# Substitutions in a nanobody directed at an actinomycete carrier domain-containing protein

The target was a carrier domain-containing protein from Actinomycetes, possibly one domain of a longer chain. Its site was an acidic stretch of loops and helices interspersed with hydrophobic side chains.

Target sequence: MTMATLNDVKWYITETFAPDIGPDELPEDIDLNATGILTSVSTVQLLGWCGRTFRVPINSLAIDPEQLRTPLSIAEFIDAHRTDTQLEKGE

Starting nanobody (VHH, 121 residues): EVQLVESGGGVVQPGGSLRLSCAASGFPDSQYIMYWYRQAAGIERELIARISTRGNTGYVDSVKGRFTISRDNSENTMYLQMNSLRAEDTGLYYCAATAASGSPYRSDIYWGQGTLVTVSS

Co-folded model of the target and the binder:
């Protein structure tokens, strides 16, 4: 589950914010702010995408900037809060 | 070990040009994304350009049309061609690199020591 989410995050980030970088070359642990890939404006866009695509309730969450620092942390944030698939743990 | 060595800094008049170089070692060929940053006195270091493992480029608005990043993967060297230089471009210019996905290295940012660019009349 997190691997599929991670791939979706890498595709969205590269396609939307860094088309110069291929999704296959974007490391899961790269610091998106330090490398200029994610800014304050693009963070708002990213959160909107999380809400639309995964039904993350972004308007009701207190979001720690550290949750959005890397592709992996974003994928984990999505998986922790997504409501688009309501399955029992371990299903 | 990853090493980045910048060169090409100097003093130039407004409107002039400089070409910076960054020689990289310690990475396998084409397995890292490379960046140029600059730091003016009293200001945080800022990204200005980056180049992917495949040579695709990205720039911040303040340098678009004036600066060109490029790389020669056979030489493991990245370049920054700076044209139409302005006083605001004065600062230390740093080469940086992060390992791309599939590399044995972590994706921490590796930094060079910087090369000084001074734009003054």
């Amino acid at each position: 589950m997190t691997m599929a989410t991670l791939n979706d995050v890498k595709w969205y980030i590269t396609e939307t914010f860094a088309p110069d970088i291929g999704p296959d070359e974007l490391p899961e642990d790269i610091d998106l702010n330090a490398t200029g890939i994610l800014t304050s404006v693009s963070t708002v866009q990213l959160l909107g995408w999380c809400g639309r695509t995964f039904r993350v309730p972004i308007n009701s969450l207190a979001i720690d900037p550290e949750q959005l620092r890397t592709p992996l942390s974003i994928a984990e944030f999505i998986d922790a809060h997504r409501t688009d698939t309501q399955l029992e743990k371990g299903e | 070990e990853v090493q980045l060595v910048e060169s090409g800094g100097g003093v130039v008049q407004p409107g002039g040009s400089l070409r910076l170089s960054c020689a990289a070692s310690g990475f396998p060929d084409s397995q890292y994304i490379m960046y140029w940053y600059r730091q003016a006195a009293g200001i945080e270091r800022e990204l200005i350009a980056r180049i992917s493992t495949r040579g695709n480029t990205g720039y911040v608005d303040s340098v678009k049309g004036r600066f060109t990043i490029s790389r020669d993967n056979s030489e493991n060297t990245m370049y920054l061609q700076m044209n139409s230089l302005r006083a605001e471009d004065t600062g230390l210019y740093y080469c940086a690199a992060t390992a791309a996905s599939g590399s044995p290295y972590r994706s921490d940012i590796y930094w060079g020591q910087g090369t000084l660019v001074t734009v003054s009349s």

Numbering is sequential along each chain and follows no antibody scheme. None of these nanobodies was made or assayed; all structures and binding effects were computed.

In the starting model, the binder's CDR2 faced target D20, I21, D24 and E25, while CDR3 extended from target E25 across P27, D29 and I30 to A34 and T35. CDR1 and the framework added contacts with target I21 and A34 to G36. Each mutant was built on, and compared with, the best design so far, termed the template.

## S52K

Should S52K be adopted, the prediction was that the target would be held more weakly. In CDR2, S52 had hydrogen-bonded to the backbone of target D20. The mutant could not be placed reliably, so lysine may have been too long for this position, despite the acidic surroundings.

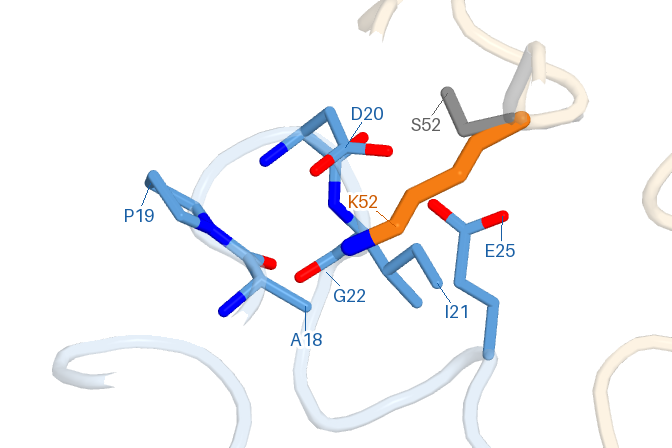
S52K overlaid on the template's pose near target D20, I21 and E25, with the old side chain gray, the new one orange and target residues blue. Only one of the repeated predictions is pictured each time, with dashes for its possible hydrogen bonds; the text goes by what most predictions agree on, which may be fewer bonds.

## S101A and I109L

When S101A and I109L were introduced, the predicted complex was tighter. Both CDR3 positions kept their contacts: A101 lay against target E25 and shared a backbone-to-backbone hydrogen bond with it, and L109 rested on target A34 and T35. The contacts therefore did not explain the gain, and neither substitution could be credited alone. Both were carried forward.

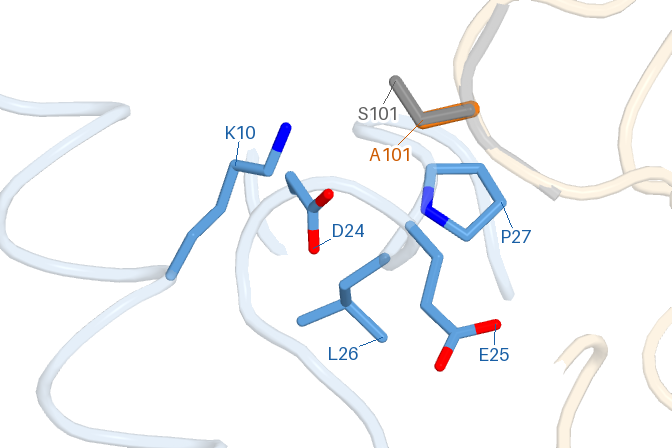
S101A beside target E25, L26 and P27.

## T57H

Relative to the template, T57H was predicted to be highly detrimental to binding. T57 in CDR2 had only grazed target D20, and the mutant had no dependable binding geometry. So slight a contact did not account for the loss, although the imidazole ring may have disturbed the shape of CDR2.

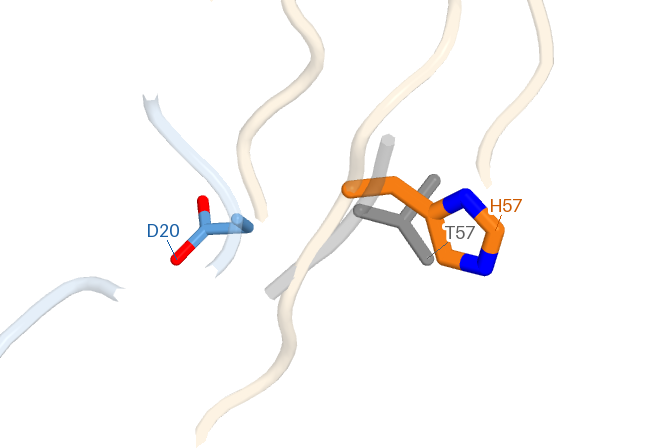
T57H overlaid on the template's pose near target D20.

## S107A

With the template as the baseline, S107A raised predicted affinity. In CDR3, alanine gave up serine's side-chain hydrogen bond to target D29 but kept the backbone one, along with packing against target P27, D29 and I30. Elsewhere, binder T53 lost its packing on target E25, and binder L109 on target T35. A methyl group plausibly suited the nonpolar proline and isoleucine better than a hydroxyl, which is costly to strip of water. S107A joined the template.

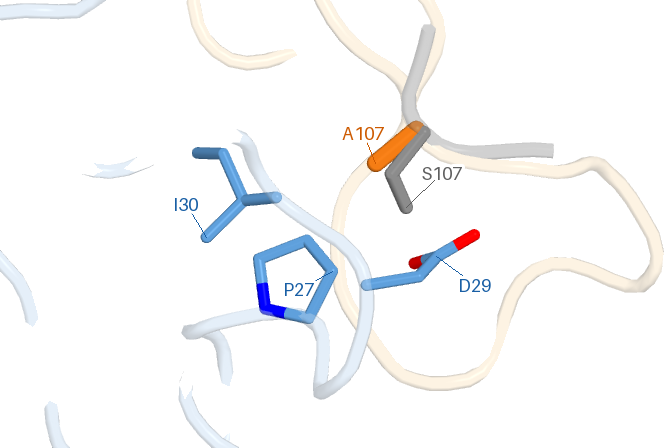
S107A against target P27, D29 and I30.

## R50K and G58V

Were R50K and G58V adopted, the target was expected to be held far more weakly. In CDR2, R50 had formed a salt bridge with target D20 and leaned on I21, while G58 had brushed D20. No trustworthy pose emerged. Lysine retains the charge but lacks arginine's reach and flat guanidinium group, and valine adds branched bulk; either could have been responsible.

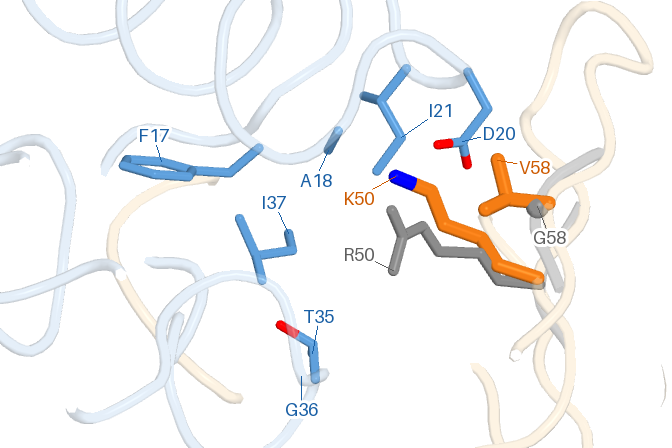
R50K and G58V overlaid on the template's pose near target D20, I21 and G36.

## R106P

When R106P was introduced, the modelled complex was much weaker. R106 in CDR3 had made only marginal contact with target D29, and the mutant's placement was uncertain. Proline restricts the backbone and removes its amide hydrogen, which may have displaced the adjacent binder residue A107.

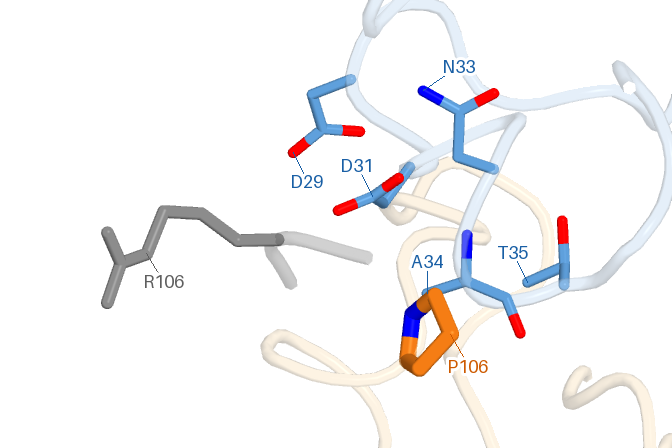
R106P overlaid on the template's pose near target D29, D31 and A34.

## R50N and S52R

R50N with S52R was computed to be strongly detrimental to binding relative to the template. Binder R50 had paired with target D20 and packed against I21, while S52 lightly touched D20 and E25 in this template. The mutant found no convincing pose, suggesting that an arginine at position 52 could not stand in for the one at 50.

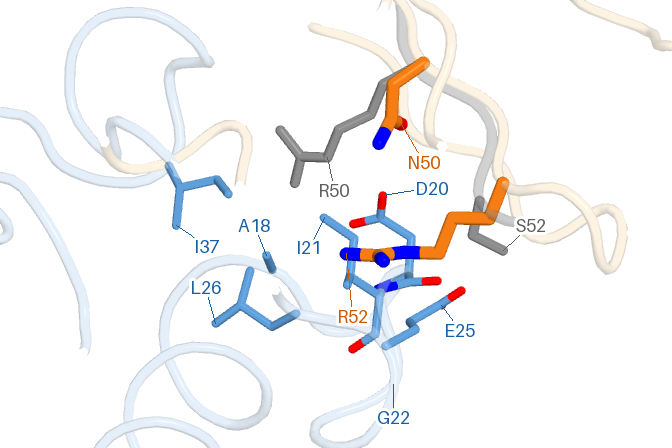
R50N and S52R overlaid on the template's pose near target D20, I21 and E25.

## Y35T and A101I

Against the template, Y35T with A101I sharply lowered predicted affinity. Binder Y35 in CDR1 had rested on target T35, and binder A101 had packed against target E25 and L26 while bonding to the E25 backbone. The new contacts could not be assigned. Loss of the aromatic ring, crowding by isoleucine, or both could explain the result.

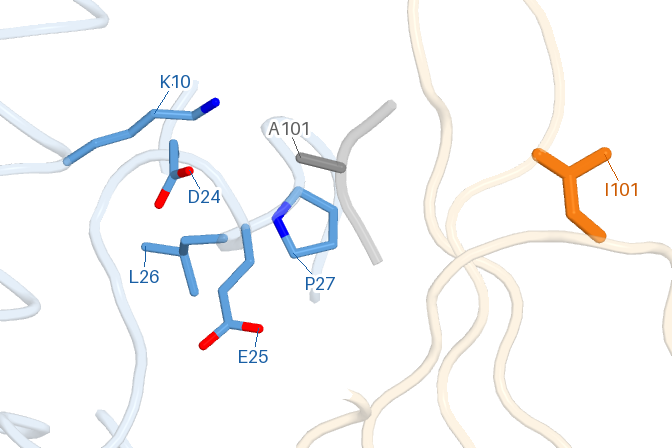
A101I overlaid on the template's pose near target E25, L26 and P27.

## T98Q and L109G

Should T98Q and L109G be adopted, a far weaker hold on the target was predicted. In CDR3, T98 had skimmed target I30 and T35, and L109 had lain against A34. The mutant's pose was unreliable. Glutamine may have been too long, while glycine removed a hydrophobic side chain and may have loosened the loop.

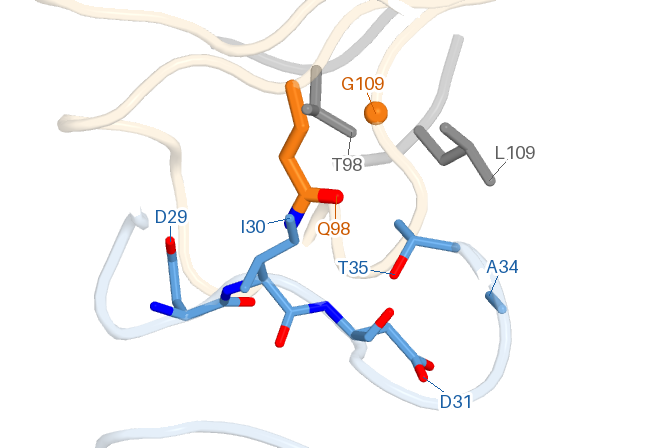
T98Q and L109G near target I30, A34 and T35.

## A101R

When A101R was introduced, the predicted complex was far weaker. Binder A101 had sat against target E25 and L26, close enough for its backbone to bond with that of E25. Arginine gave no credible arrangement, suggesting that this close approach needed a small residue more than a complementary charge.

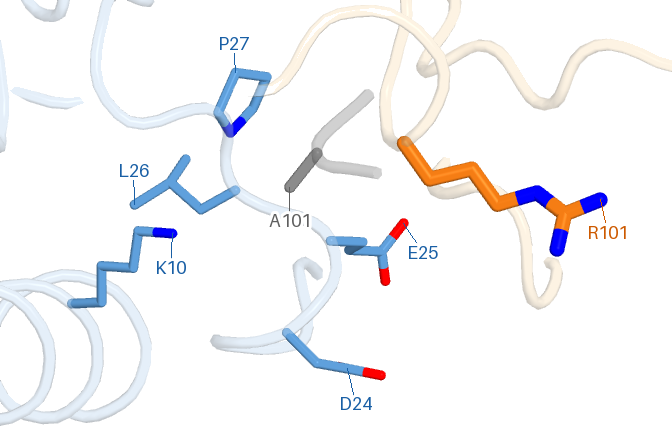
A101R near target K10, D24 and E25.

## S52Y

Compared with the template, S52Y was expected to be very harmful to binding. Binder S52 had made glancing contacts with target D20 and E25, and the tyrosine mutant could not be positioned with confidence. As with lysine, lack of room was a plausible cause.

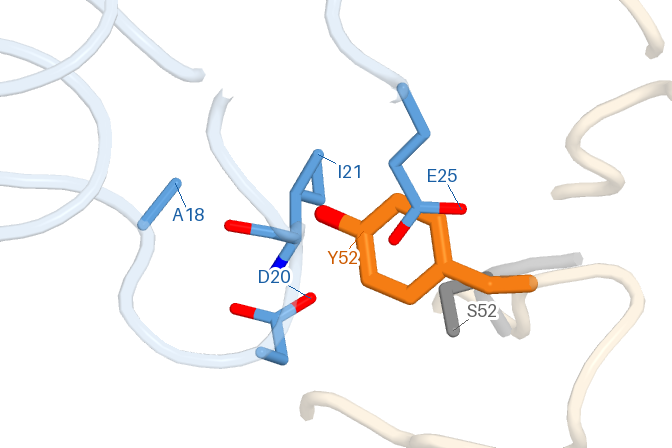
S52Y overlaid on the template's pose near target D20, I21 and E25.

## A107R

With the template as the baseline, A107R greatly lowered computed affinity. Binder A107 had nestled against target P27, D29 and I30, with its backbone bonded to D29. Arginine could in principle pair with that aspartate, but no dependable pose resulted, probably because the side chain was too large for the patch.

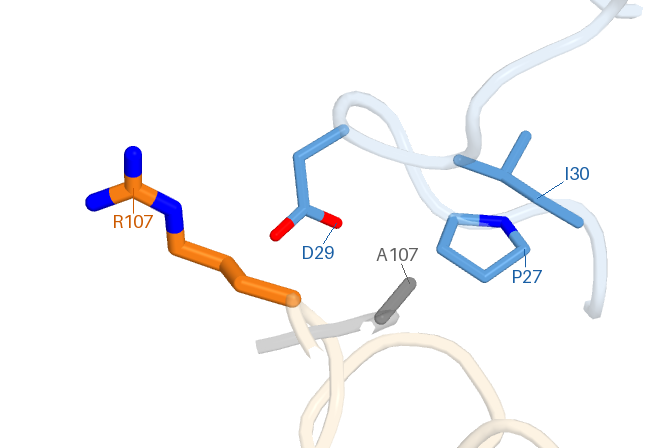
A107R overlaid on the template's pose near target P27, D29 and I30.

## R50M and R54D

Were R50M and R54D adopted, the target was predicted to be held much more weakly. These CDR2 arginines had formed salt bridges with target D20 and D24, respectively. The mutant's geometry remained unresolved. Methionine might preserve packing against target I21 but cannot pair with D20, and aspartate would probably repel D24. Their separate costs were unknown.

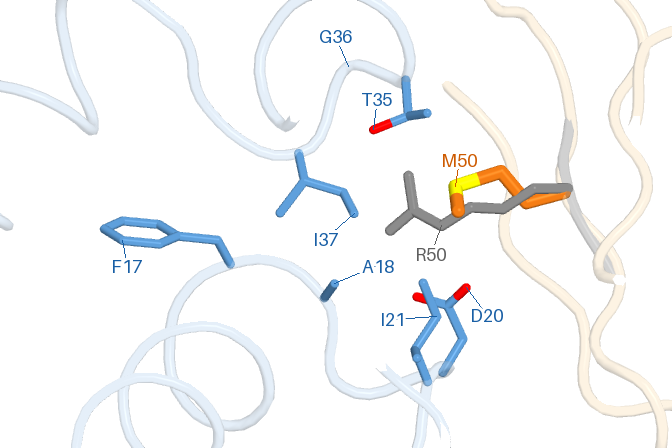
R50M overlaid on the template's pose near target D20, I21 and G36.

## G58A

When G58A was introduced, the modelled complex was tighter. Glycine had scarcely reached target D20, whereas alanine packed against it. Binder I33 and T53 also regained packing on target I21 and E25, respectively, and binder R50 gained a hydrogen bond to the backbone of target G36. The methyl group may have filled a small gap and steadied CDR2. G58A was carried forward.

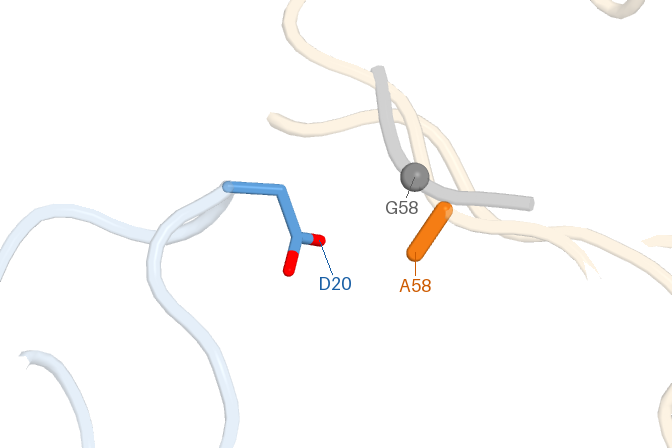
G58A beside target D20.

## S52H

Relative to the template, S52H was predicted to be severely detrimental to binding. Binder S52 was again hydrogen-bonded to the backbone of target D20 in this template, whereas histidine yielded no reliable pose. Every larger residue tried here had fared poorly, consistent with a tight space.

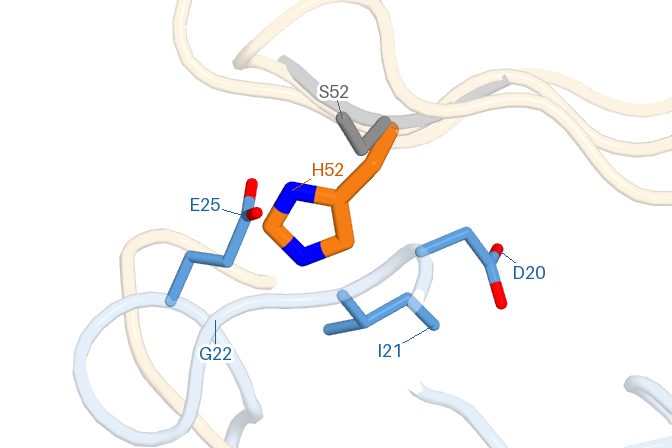
S52H overlaid on the template's pose near target D20, G22 and E25.

## T98G

Against the template, T98G lowered predicted affinity by a large margin. Binder T98 had only fringe contacts with target I30 and T35, which did not explain the loss, and the mutant could not be placed securely. Threonine may have supported the base of CDR3 in a way that flexible glycine could not.

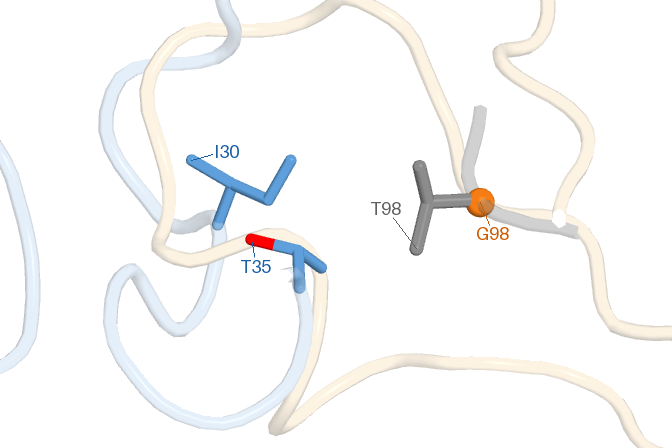
T98G overlaid on the template's pose near target I30 and T35.

## Y105V and A107G

Should Y105V and A107G be adopted, the target was expected to be held far less tightly. CDR3 position 105 had no persistent target contact as either tyrosine or valine. G107 kept the backbone hydrogen bond to target D29 but lost alanine's packing on P27, D29 and I30. New contacts, from binder S52 to target I21 and from binder N56 to the target D20 backbone, did not compensate. The missing methyl group was a plausible cause, although Y105V may also have altered the loop.

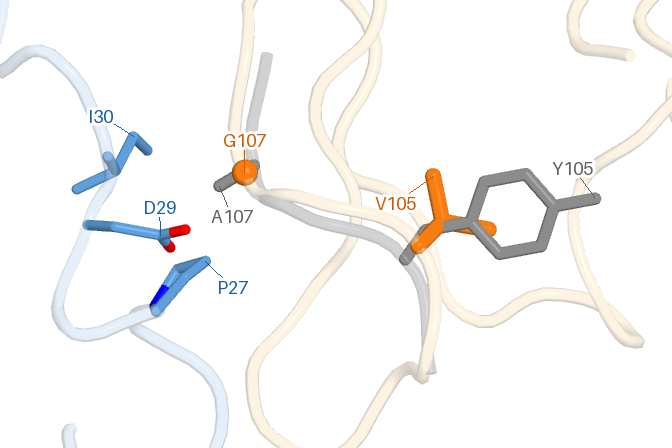
Y105V and A107G with target P27, D29 and I30.

## Y35G and R50P

When Y35G and R50P were introduced, the computed complex was much weaker. Binder Y35 had covered target T35, while R50 had paired with target D20, packed on I21 and hydrogen-bonded to the backbones of T35 and G36. No convincing pose remained. Both side chains were lost, and proline may also have strained the start of CDR2.

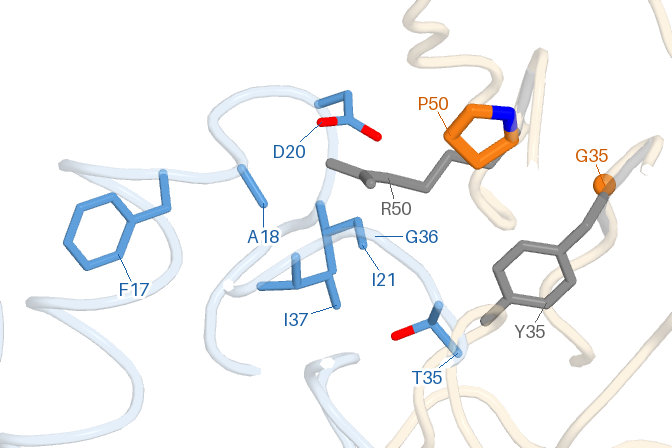
Y35G and R50P overlaid on the template's pose near target D20, I21, T35 and G36.

## G102R and A107S

G102R with A107S was predicted to be detrimental to binding relative to the template. In CDR3, G102 had lacked a stable target contact, whereas R102 formed a salt bridge with target D24. S107 kept alanine's contacts and restored the side-chain hydrogen bond to target D29. The decline despite these added polar contacts agreed with the earlier preference for alanine at 107, although the effect of G102R was not isolated.

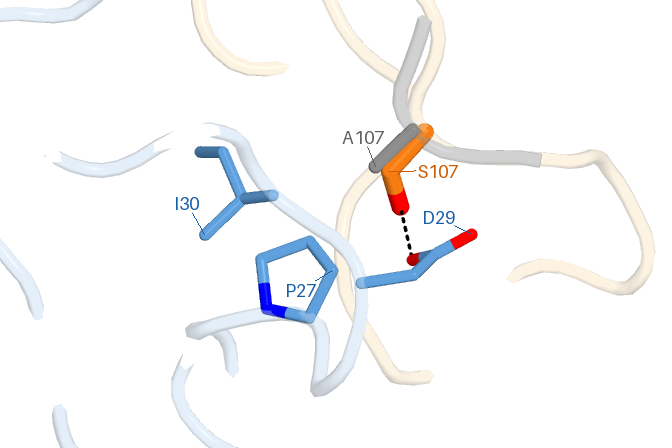
A107S against target P27, D29 and I30.

## The preferred design and its interface

The best design carried G58A, S101A, S107A and I109L. It was predicted to bind far better than the starting nanobody, and its interface was modelled with moderate confidence.

Final sequence: EVQLVESGGGVVQPGGSLRLSCAASGFPDSQYIMYWYRQAAGIERELIARISTRGNTAYVDSVKGRFTISRDNSENTMYLQMNSLRAEDTGLYYCAATAAAGSPYRADLYWGQGTLVTVSS

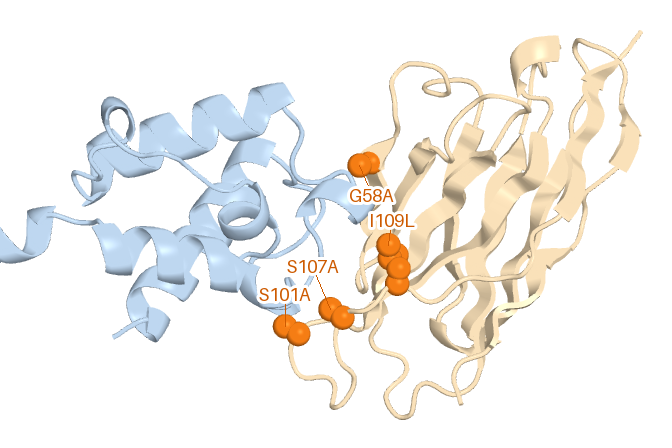
The final complex, with the target pale blue, the binder pale orange and the side chains that differ from the start as orange spheres.

The predictions favored a binder that met the target's acidic residues with CDR2 arginines: R50 at target D20, also reaching I21 and the T35 and G36 backbones, and R54 at target D24 and E25. Small hydroxyl-bearing residues supplied hydrogen bonds, S52 to the target D20 backbone and T53 to target E25. Binder I33, Y35 and N56 packed on target I21, T35 and D20, respectively, and framework Y37 bonded to the backbone of target A34.

At the close approaches, the predictions favored alanine: binder position 58 against target D20, 107 against P27, D29 and I30, and 101 against E25, though the last was introduced only together with L109. They disfavored large side chains at binder positions 52, 101 and 107, even positively charged ones, and every pair of substitutions that removed R50. They also favored keeping binder T57, T98 and R106 over histidine, glycine and proline, respectively, although these residues hardly met the target.